# Shaping a nanobody to a DUF4136 protein surface

The surface covered by this nanobody belongs to a DUF4136 domain-containing protein from Bacteroides. A methionine-rich helix lies beside strands bearing isoleucine and valine, and polar and charged residues border this hydrophobic patch.

Target sequence: MLLVCTPMLFAGNINDLFEKWKKDYQKSELVKWEEKIATEKDNAEIREESGIADLSVKKGEGFESSSAEVAKVLRADMANLKIDQPFVPIFNQKLPDNTLITILGHKGSKNWDKAYIVVVDKNNKSTVFRVEGSLSDASYKEHIESTVAMINQMAAMMSMMK

Starting nanobody: QVQLVETGGGLVQPGGSLRLSCTASGFKKPIVYMTWYRQAPGKQRELVAVIMNLGSIDNYTDSVRGRFTISRDNTKNMVYLQMNSLKPEDTAVYYCNVNGTDSWGQGTQVTVSS

Modelled complex:
């Protein structure tokens, strides 16, 4: 039996939040909304630059914003985010300067087929993207662990700079 | 394999400005963050500034905060360092780096002298 509560009582996953933000902001002056369907030329460049031969991008969409109002909404929504399968936290930290960085992957039946990126920096500038594509589990293990290590190095470096 | 090329150094008077550029090529992995380091005569290489490739996330060592600005071109593997209000203490060879690798360019000399 589906229990119907007030909308404010259910917690969404990152895709539910992204769809909420798309509805609220896609036509808003508060953000710069971007959307691109990747071409084969785009993918050739992405593979060359990343060094990940089986990385495929179908579509990227999201926004950048300098609005403190948007940053406040994003921080609140991310604080209530539930992360369950098939969503996997690749990186999810708040830095000492209050910068929020969240990168989630969505693992499909065979491949990683989506990634979600949410960054809200110390100046309340926001970057939010959903990338649809494909990355094998083998390539994830080979390439993403080193990327996470580099993000951790950067985070440590930023924390130690006085 | 990996090449880092720093340009834009020179001789300036105290209070002057310089803009350094760094071009990165030959990388086969995602670029996560880029950094500027400097090495003064007789000293170890020290961290100056860092910028993440995603968003407007940057930080600076205290001695340059408010005077230096790190930036990047999202469409290229390039990073810049705008250096204002230069002091004799800023005299050093400046190096860029990507992802904390052990690959280094030749650097670019900055000399602040009257």
């Amino acid at each position: 039996m589906l229990l119907v509560c007030t909308p404010m009582l259910f917690a969404g996953n990152i895709n539910d939040l992204f769809e909420k933000w798309k509805k609220d902001y896609q036509k808003s002056e508060l953000v710069k909304w971007e959307e691109k369907i990747a071409t084969e030329k785009d993918n050739a460049e992405i593979r060359e630059e990343s060094g990940i031969a089986d990385l495929s991008v179908k579509k990227g969409e999201g926004f950048e914003s300098s609005s403190a109002e948007v940053a406040k909404v994003l921080r609140a929504d991310m604080a209530n985010l539930k992360i369950d399968q098939p969503f996997v936290p690749i990186f999810n930290q708040k830095l000492p300067d209050n910068t929020l960085i969240t990168i989630l992957g969505h693992k499909g039946s065979k491949n990683w087929d989506k990634a979600y990126i949410v960054v809200v920096d110390k100046n309340n500038k926001s970057t939010v993207f959903r990338v649809e594509g494909s990355l094998s589990d083998a390539s994830y293990k080979e390439h993403i662990e080193s990327t996470v290590a580099m993000i951790n190095q950067m985070a440590a470096m930023m924390s130690m700079m006085k | 394999q990996v090449q880092l090329v720093e340009t834009g150094g020179g001789l300036v008077q105290p209070g002057g400005s310089l803009r350094l550029s760094c071009t990165a090529s030959g990388f086969k992995k995602p670029i996560v963050y880029m950094t500027w380091y400097r090495q003064a005569p007789g000293k170890q290489r020290e961290l100056v500034a860092v910028i993440m490739n995603l968003g407007s996330i940057d930080n600076y060592t205290d001695s340059v905060r408010g005077r230096f600005t790190i930036s990047r071109d999202n469409t290229k593997n390039m990073v810049y360092l705008q250096m204002n209000s230069l002091k004799p203490e800023d005299t050093a060879v400046y190096y860029c780096n990507v992802n904390g690798t052990d690959s280094w360019g030749q650097g670019t000399q900055v000399t602040v002298s009257s």

Residues are numbered sequentially along each chain, not by an antibody scheme. All structures and binding effects described here are computed, and none is measured. Each candidate carries replacements in the nanobody and is compared with the incumbent, the best design up to that point.

## 1. P30G+L54A

P30, in CDR1, rests against target S50, while L54, in CDR2, contacts target I117 and V119. The candidate is a much poorer predicted binder, and no reliable complex emerges. Glycine may loosen CDR1 while alanine removes hydrophobic bulk, but the two effects cannot be separated.

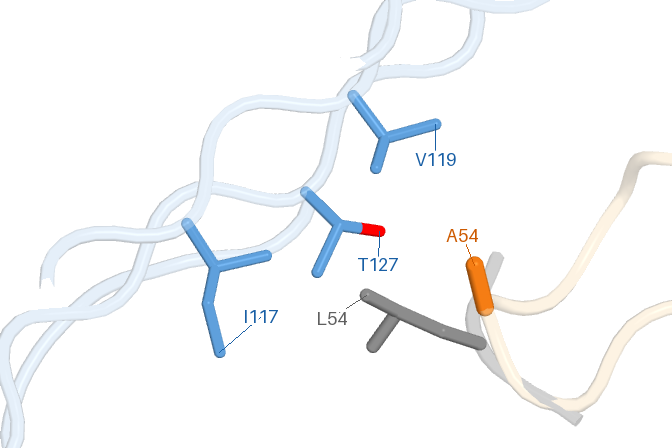
L54A on the incumbent's pose near target I117, V119 and T127, with the old side chain gray, the new one orange and target residues blue. Each close-up shows one of several predicted models, with close polar atoms joined by dashes; the discussion ignores those that don't recur across predictions.

## 2. Y33D+N59D

Y33, in CDR1, lies across target M150, Q153, M154 and M157 and hydrogen-bonds to Q153. N59, in CDR2, contacts target M158 and M161 and bonds to the M158 backbone. These replacements are predicted to impair binding severely, leaving the placement uncertain. Carboxylates are probably costly to bury among methionines.

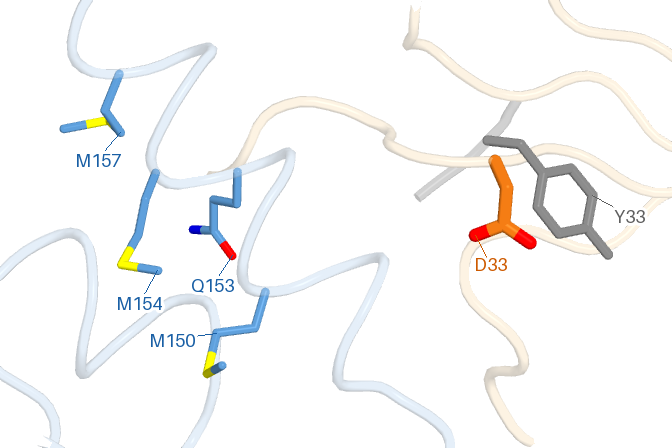
Y33D beside target M150, Q153, M154 and M157.

## 3. D58Y+N59V

D58, in CDR2, forms a salt bridge and a backbone hydrogen bond with target K122, and N59 bonds to the backbone of target M158. The pair is computed to be strongly unfavorable, with no dependable docking. Tyrosine lacks the charge and valine lacks a hydrogen-bonding side chain, so either loss could matter.

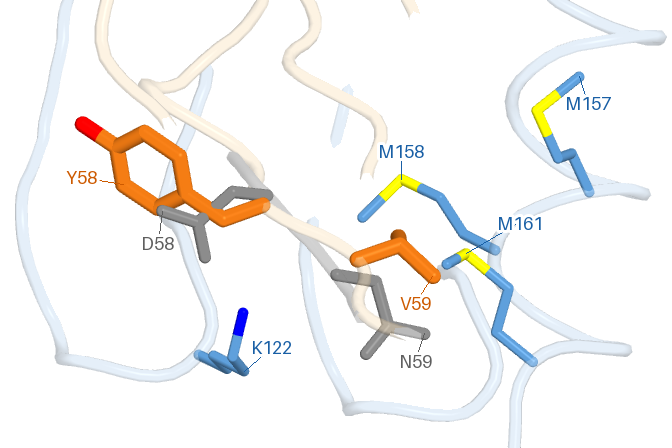
D58Y and N59V on the incumbent's pose near target K122, M158 and M161.

## 4. Y33P+N99L

Y33 covers the target's methionine-rich helix, and N99, in CDR3, touches its M150. The result is a far poorer predicted binder whose position is unresolved. Leucine seems a reasonable partner for methionine, but proline removes the aromatic surface and may distort the backbone.

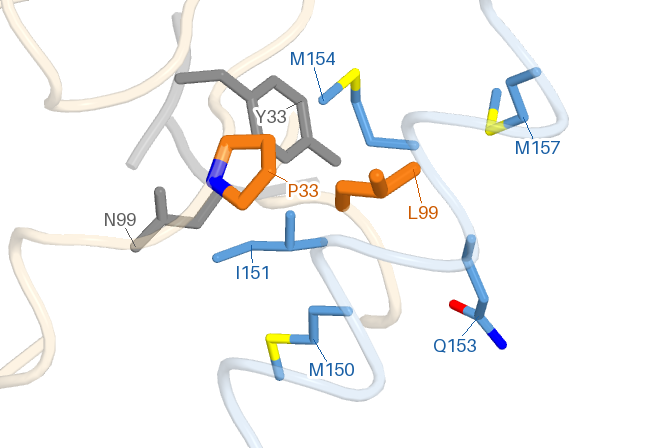
Y33P and N99L near target M150, Q153, M154 and M157.

## 5. F27Y+S56E

F27, in CDR1, has no persistent target contact, and S56, in CDR2, only grazes target D121 and K125. The combination is computed to be roughly neutral, so the incumbent stays. Y27 brushes target M150, E56 approaches the like-charged target D121, and L54 loses target I117. These peripheral changes may be minor or may offset one another.

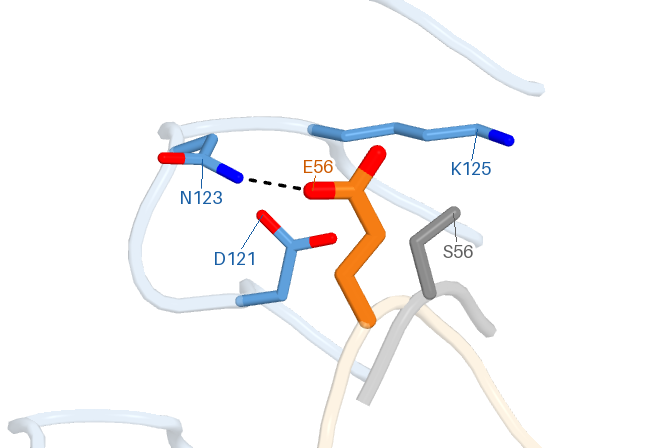
S56E near target D121, N123 and K125.

## 6. N59L+N99D

N59 hydrogen-bonds to the backbone of target M158, and N99 meets target M150. Replacing both is predicted to impair binding greatly, and no trustworthy arrangement is found. Leucine cannot keep the hydrogen bond, while aspartate brings charge toward a methionine. Either could be responsible.

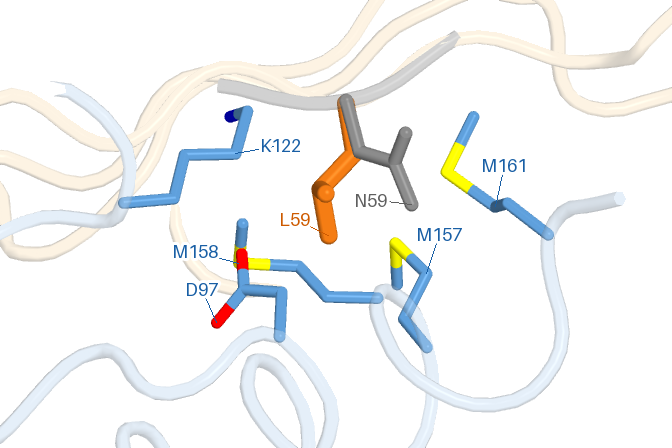
N59L on the incumbent's pose near target D97, K122, M158 and M161.

## 7. P30I+G55V+S56N

P30 sits against target S50. In CDR2, G55 has no lasting contact and S56 skims target D121 and K125. This candidate is a much better predicted binder and becomes the incumbent, carrying all three replacements forward.

I30 now reaches target I52, V55 settles on target V119 and T127, and N56 stays peripheral. The backbone of binder K29 bonds to that of target E49, and binder V50 gains target M158. L54 loses target I117, and D58 loses its backbone bond to target K122. Added hydrophobic contact in two loops plausibly explains the gain, though no single replacement can be credited.

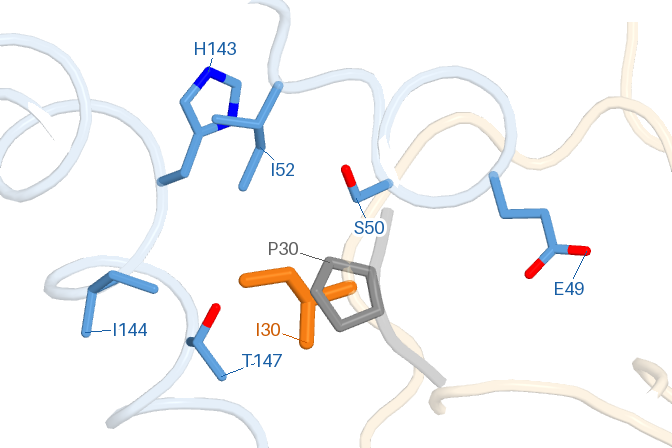
P30I near target E49, S50, I52 and T147.

## 8. N59R+T101D

N59 bonds to the backbone of target M158 and touches target M161, whereas T101, in CDR3, has no steady partner. The pair is predicted to improve binding, and both replacements enter the new incumbent.

R59 forms salt bridges with target D97 and D121 and a hydrogen bond with target T99, while lying along target K122, M158, M161 and K162. Arginine's long stem and charged tip suit this boundary between hydrophobic and acidic surface. That apparently outweighs the nearby positive charge of K122 and the loss of binder D62's contacts with K162. D101 makes no steady contact, so R59 is the likelier contributor.

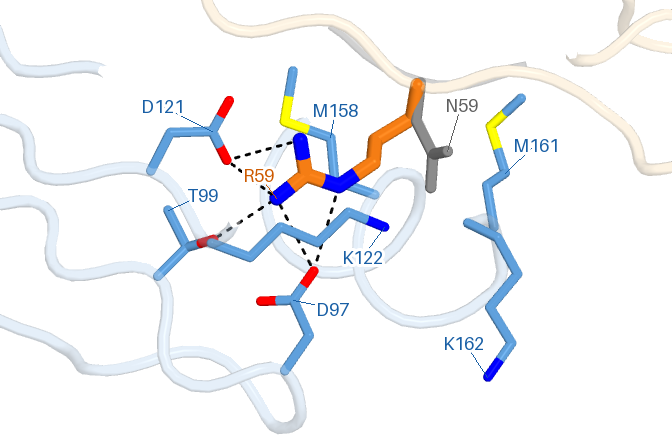
N59R among target D97, T99, D121, K122 and M158.

## 9. Y33F+R59N+D101G

Y33 rests on target M154 and M157, R59 bridges target D97 and D121, and D101 has no regular contact. The set is computed to be unfavorable. F33 keeps the methionine contacts and adds target Q153, while G101 remains unengaged. N59 regains its bond to target M158, and binder T61 and D62 bond to target K162. Losing the salt bridges is the most plausible cause, although the other replacements may contribute.

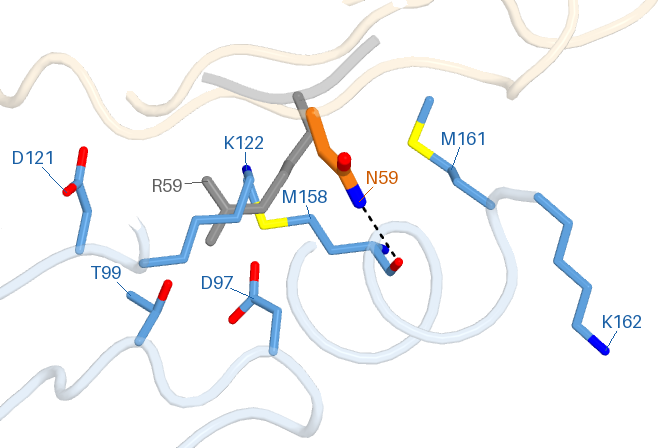
R59N near target D97, T99, D121 and M158.

## 10. Y33S+L54T

Y33 contacts target M154 and M157, while L54 now only grazes target F129. A much poorer predicted binder results, without a credible docked structure. Serine is probably too small to cover the methionines, and L54 might support its loop in ways that target contacts do not reveal.

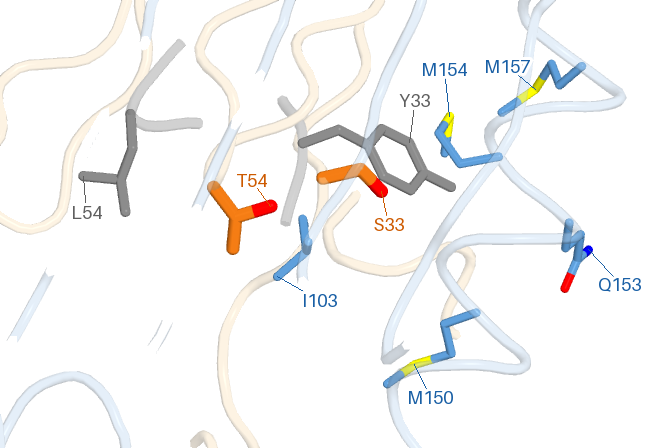
Y33S and L54T near target I103, M150, M154 and M157.

## 11. V32R+V50A

Binder V32, in CDR1, contacts target M150 and I151, and V50, in CDR2, meets target M157, M158 and M161. Together the replacements are predicted to impair binding severely, and the complex cannot be placed reliably. Arginine introduces charge at a nonpolar site, and alanine may leave a gap against the helix.

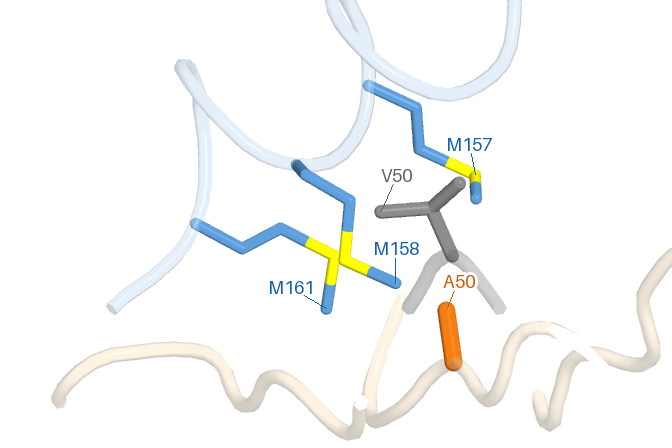
V50A beside target M157, M158 and M161.

## 12. Y33V+R59K

Y33 lies on target M154 and M157, while R59 engages target D97, T99 and D121. This pairing is computed to be highly unfavorable, with an indeterminate binding mode. Lysine preserves the charge but lacks arginine's broad hydrogen-bonding group. The loss of the ring at position 33 could, however, account for the result alone.

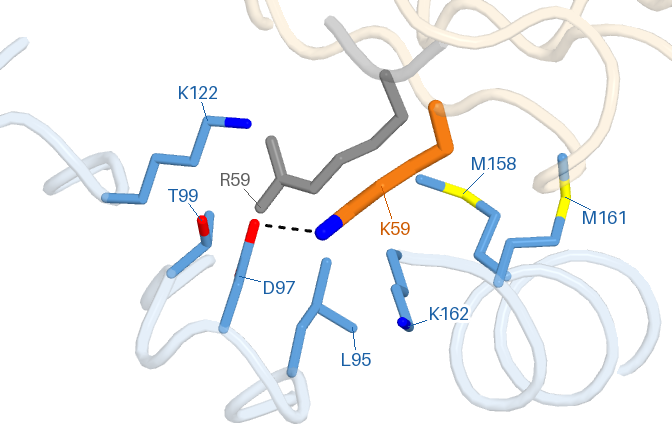
R59K near target D97, T99, K122 and M158.

## 13. K29S+R59L

K29, in CDR1, makes backbone hydrogen bonds with target E49 and S50, and R59 pairs with target D97 and D121. The candidate is a far poorer predicted binder, and its orientation is unsettled. Serine could in principle keep the backbone bonds, so suspicion falls mainly on leucine, which offers the acidic residues no partner.

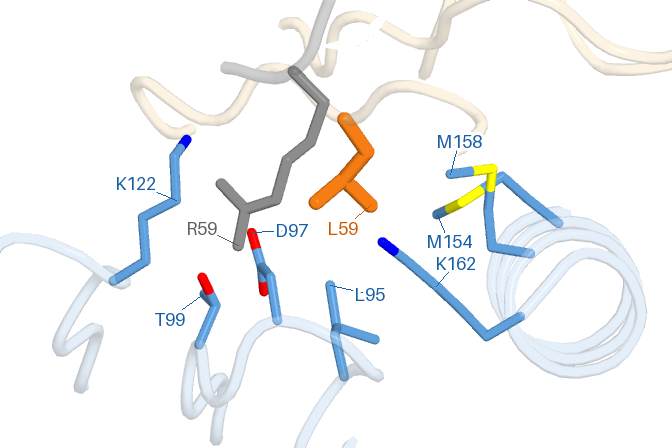
R59L near target D97, T99, K122 and M158.

## 14. I30V+V50A+I57Y

I30 touches target I52 and T147, and V50 touches target M157, M158 and M161. I57, in CDR2, nestles among target I101, V119, D121 and M158. These changes are predicted to impair binding greatly.

V30 only brushes target S50 and M150, and A50 loses M157. Y57 keeps M158 but otherwise shifts to target L95, P96 and D97, while binder V55 trades target T127 for I101. The ring may be too bulky for the isoleucine's site, and the two smaller residues probably weaken packing further.

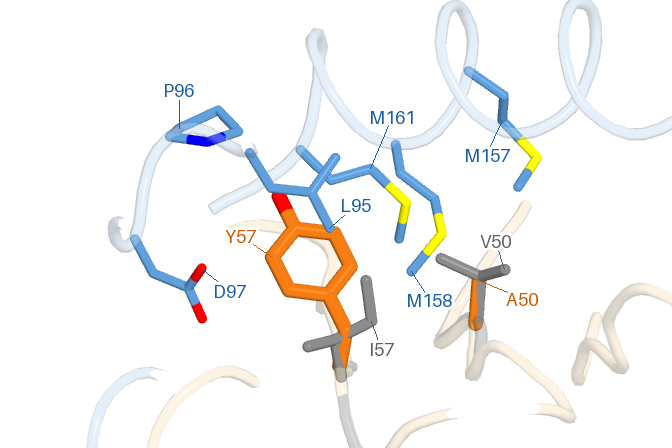
I57Y and V50A near target L95, P96, D97 and M158, with the incumbent laid onto the new pose.

## 15. Y33R+L54H+N56D

Y33 covers target M154 and M157. L54 has slight contact with target F129, as does N56 with target E64, K125 and T127. The trio is computed to be strongly unfavorable and yields no convincing complex. A charge in place of the ring is a likely liability, though the more polar CDR2 may also count.

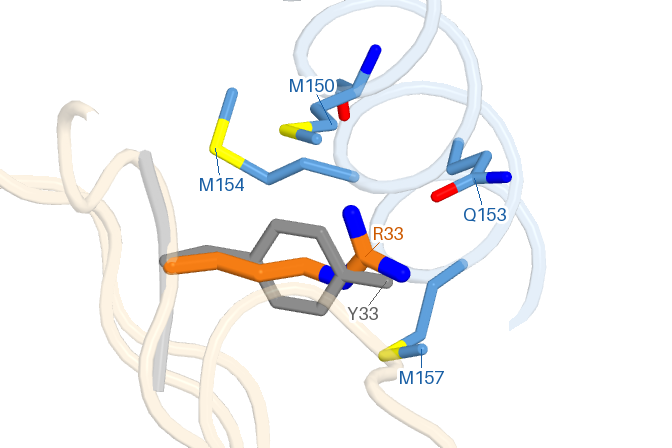
Y33R on the incumbent's pose beside target M150, Q153, M154 and M157.

## 16. K29F+N56G

K29 bonds through its backbone to target E49 and S50, and N56 lightly touches target E64, K125 and T127. The candidate is a better predicted binder and takes over as incumbent with both replacements.

F29 keeps the backbone bonds, and G56 just reaches T127. Binder F27 gains contact with E49, while binder K28 loses its backbone bond to that residue. The contacts do not clearly explain the gain, which may reflect more favorable loop shapes.

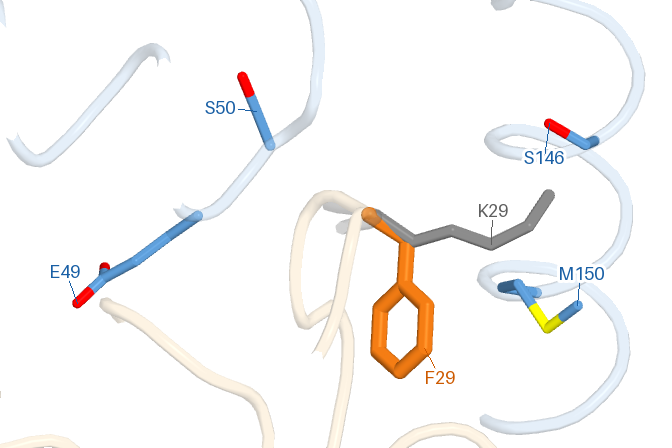
K29F near target E49, S50, S146 and M150.

## 17. Y33W+I57G

Y33 lies against target Q153, M154 and M157, and I57 fills the space by target I101, V119, D121 and M158. The two replacements are predicted to impair binding by a wide margin.

W33 retains the helix contacts and adds a hydrogen bond to the backbone of target M150, but G57 barely reaches D121 and M158. Binder I30 and T35 lose target I52 and M157, respectively, despite new contacts from binder K28, F29 and M52. Emptying the isoleucine's site probably costs most, although the larger ring may also shift the fit.

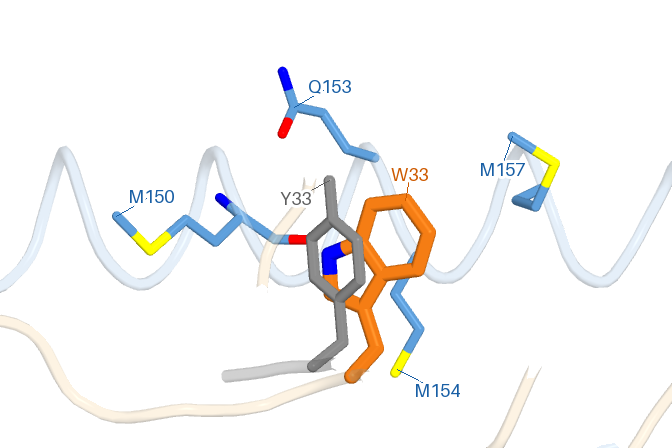
Y33W beside target M150, Q153, M154 and M157.

## 18. F27W+Y33S+V50I

F27 contacts target E49, while Y33 and V50 together cover target Q153, M154, M157, M158 and M161. This combination is computed to be very unfavorable, with no secure placement. Serine again removes the aromatic cover, and the larger residues at positions 27 and 50 cannot be judged separately.

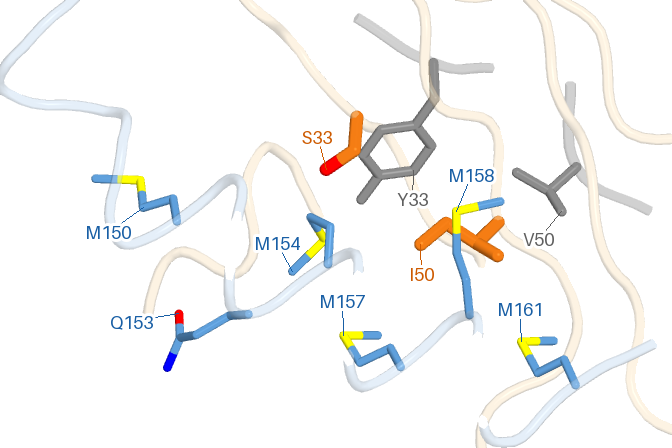
V50I and Y33S near target Q153, M154, M157, M158 and M161.

## The resulting design

Candidate 16 is the best overall and a much better predicted binder than the starting nanobody, with a confidently modelled interface. It carries K29F+P30I+G55V+S56G+N59R+T101D.

Final nanobody: QVQLVETGGGLVQPGGSLRLSCTASGFKFIIVYMTWYRQAPGKQRELVAVIMNLVGIDRYTDSVRGRFTISRDNTKNMVYLQMNSLKPEDTAVYYCNVNGDDSWGQGTQVTVSS

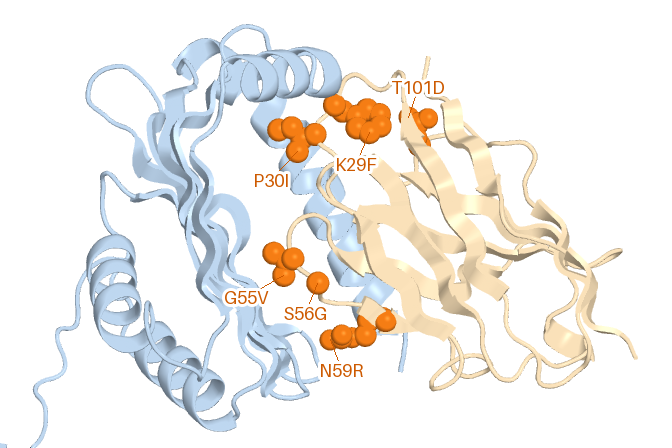
The final complex, with the target pale blue, the binder pale orange and side chains that differ from the start as orange spheres.

## What the target wants from a binder

The predictions favor nonpolar cover along the target helix from M150 to M161, supplied by binder V32, Y33, V50, M52 and framework L47, with support from T35 and N99. Position 33 appears to need an aromatic ring. Phenylalanine and tryptophan preserve a defined complex, whereas no candidate with a nonaromatic residue there does, and tyrosine remains the best-supported choice.

Beside the helix, the models favor branched hydrophobic residues: binder I30 against target I52, V55 against target V119 and T127, and I57 against target I101 and V119. At the acidic border, they favor arginine at position 59, reaching target D97, T99 and D121. CDR1 secures another edge through F29's backbone bonds to target E49 and S50 and K28's salt bridge with target E48. Positions 56 and 101 make little or no contact and seem more permissive.

The changes to avoid, on these predictions, are charge against the methionines, smaller side chains at positions 30, 33 and 50, glycine or tyrosine at 57, and aliphatic or acidic residues at 59. Every candidate replacing L54 also fares poorly. Because replacements always come in groups, these preferences for individual positions remain inferences.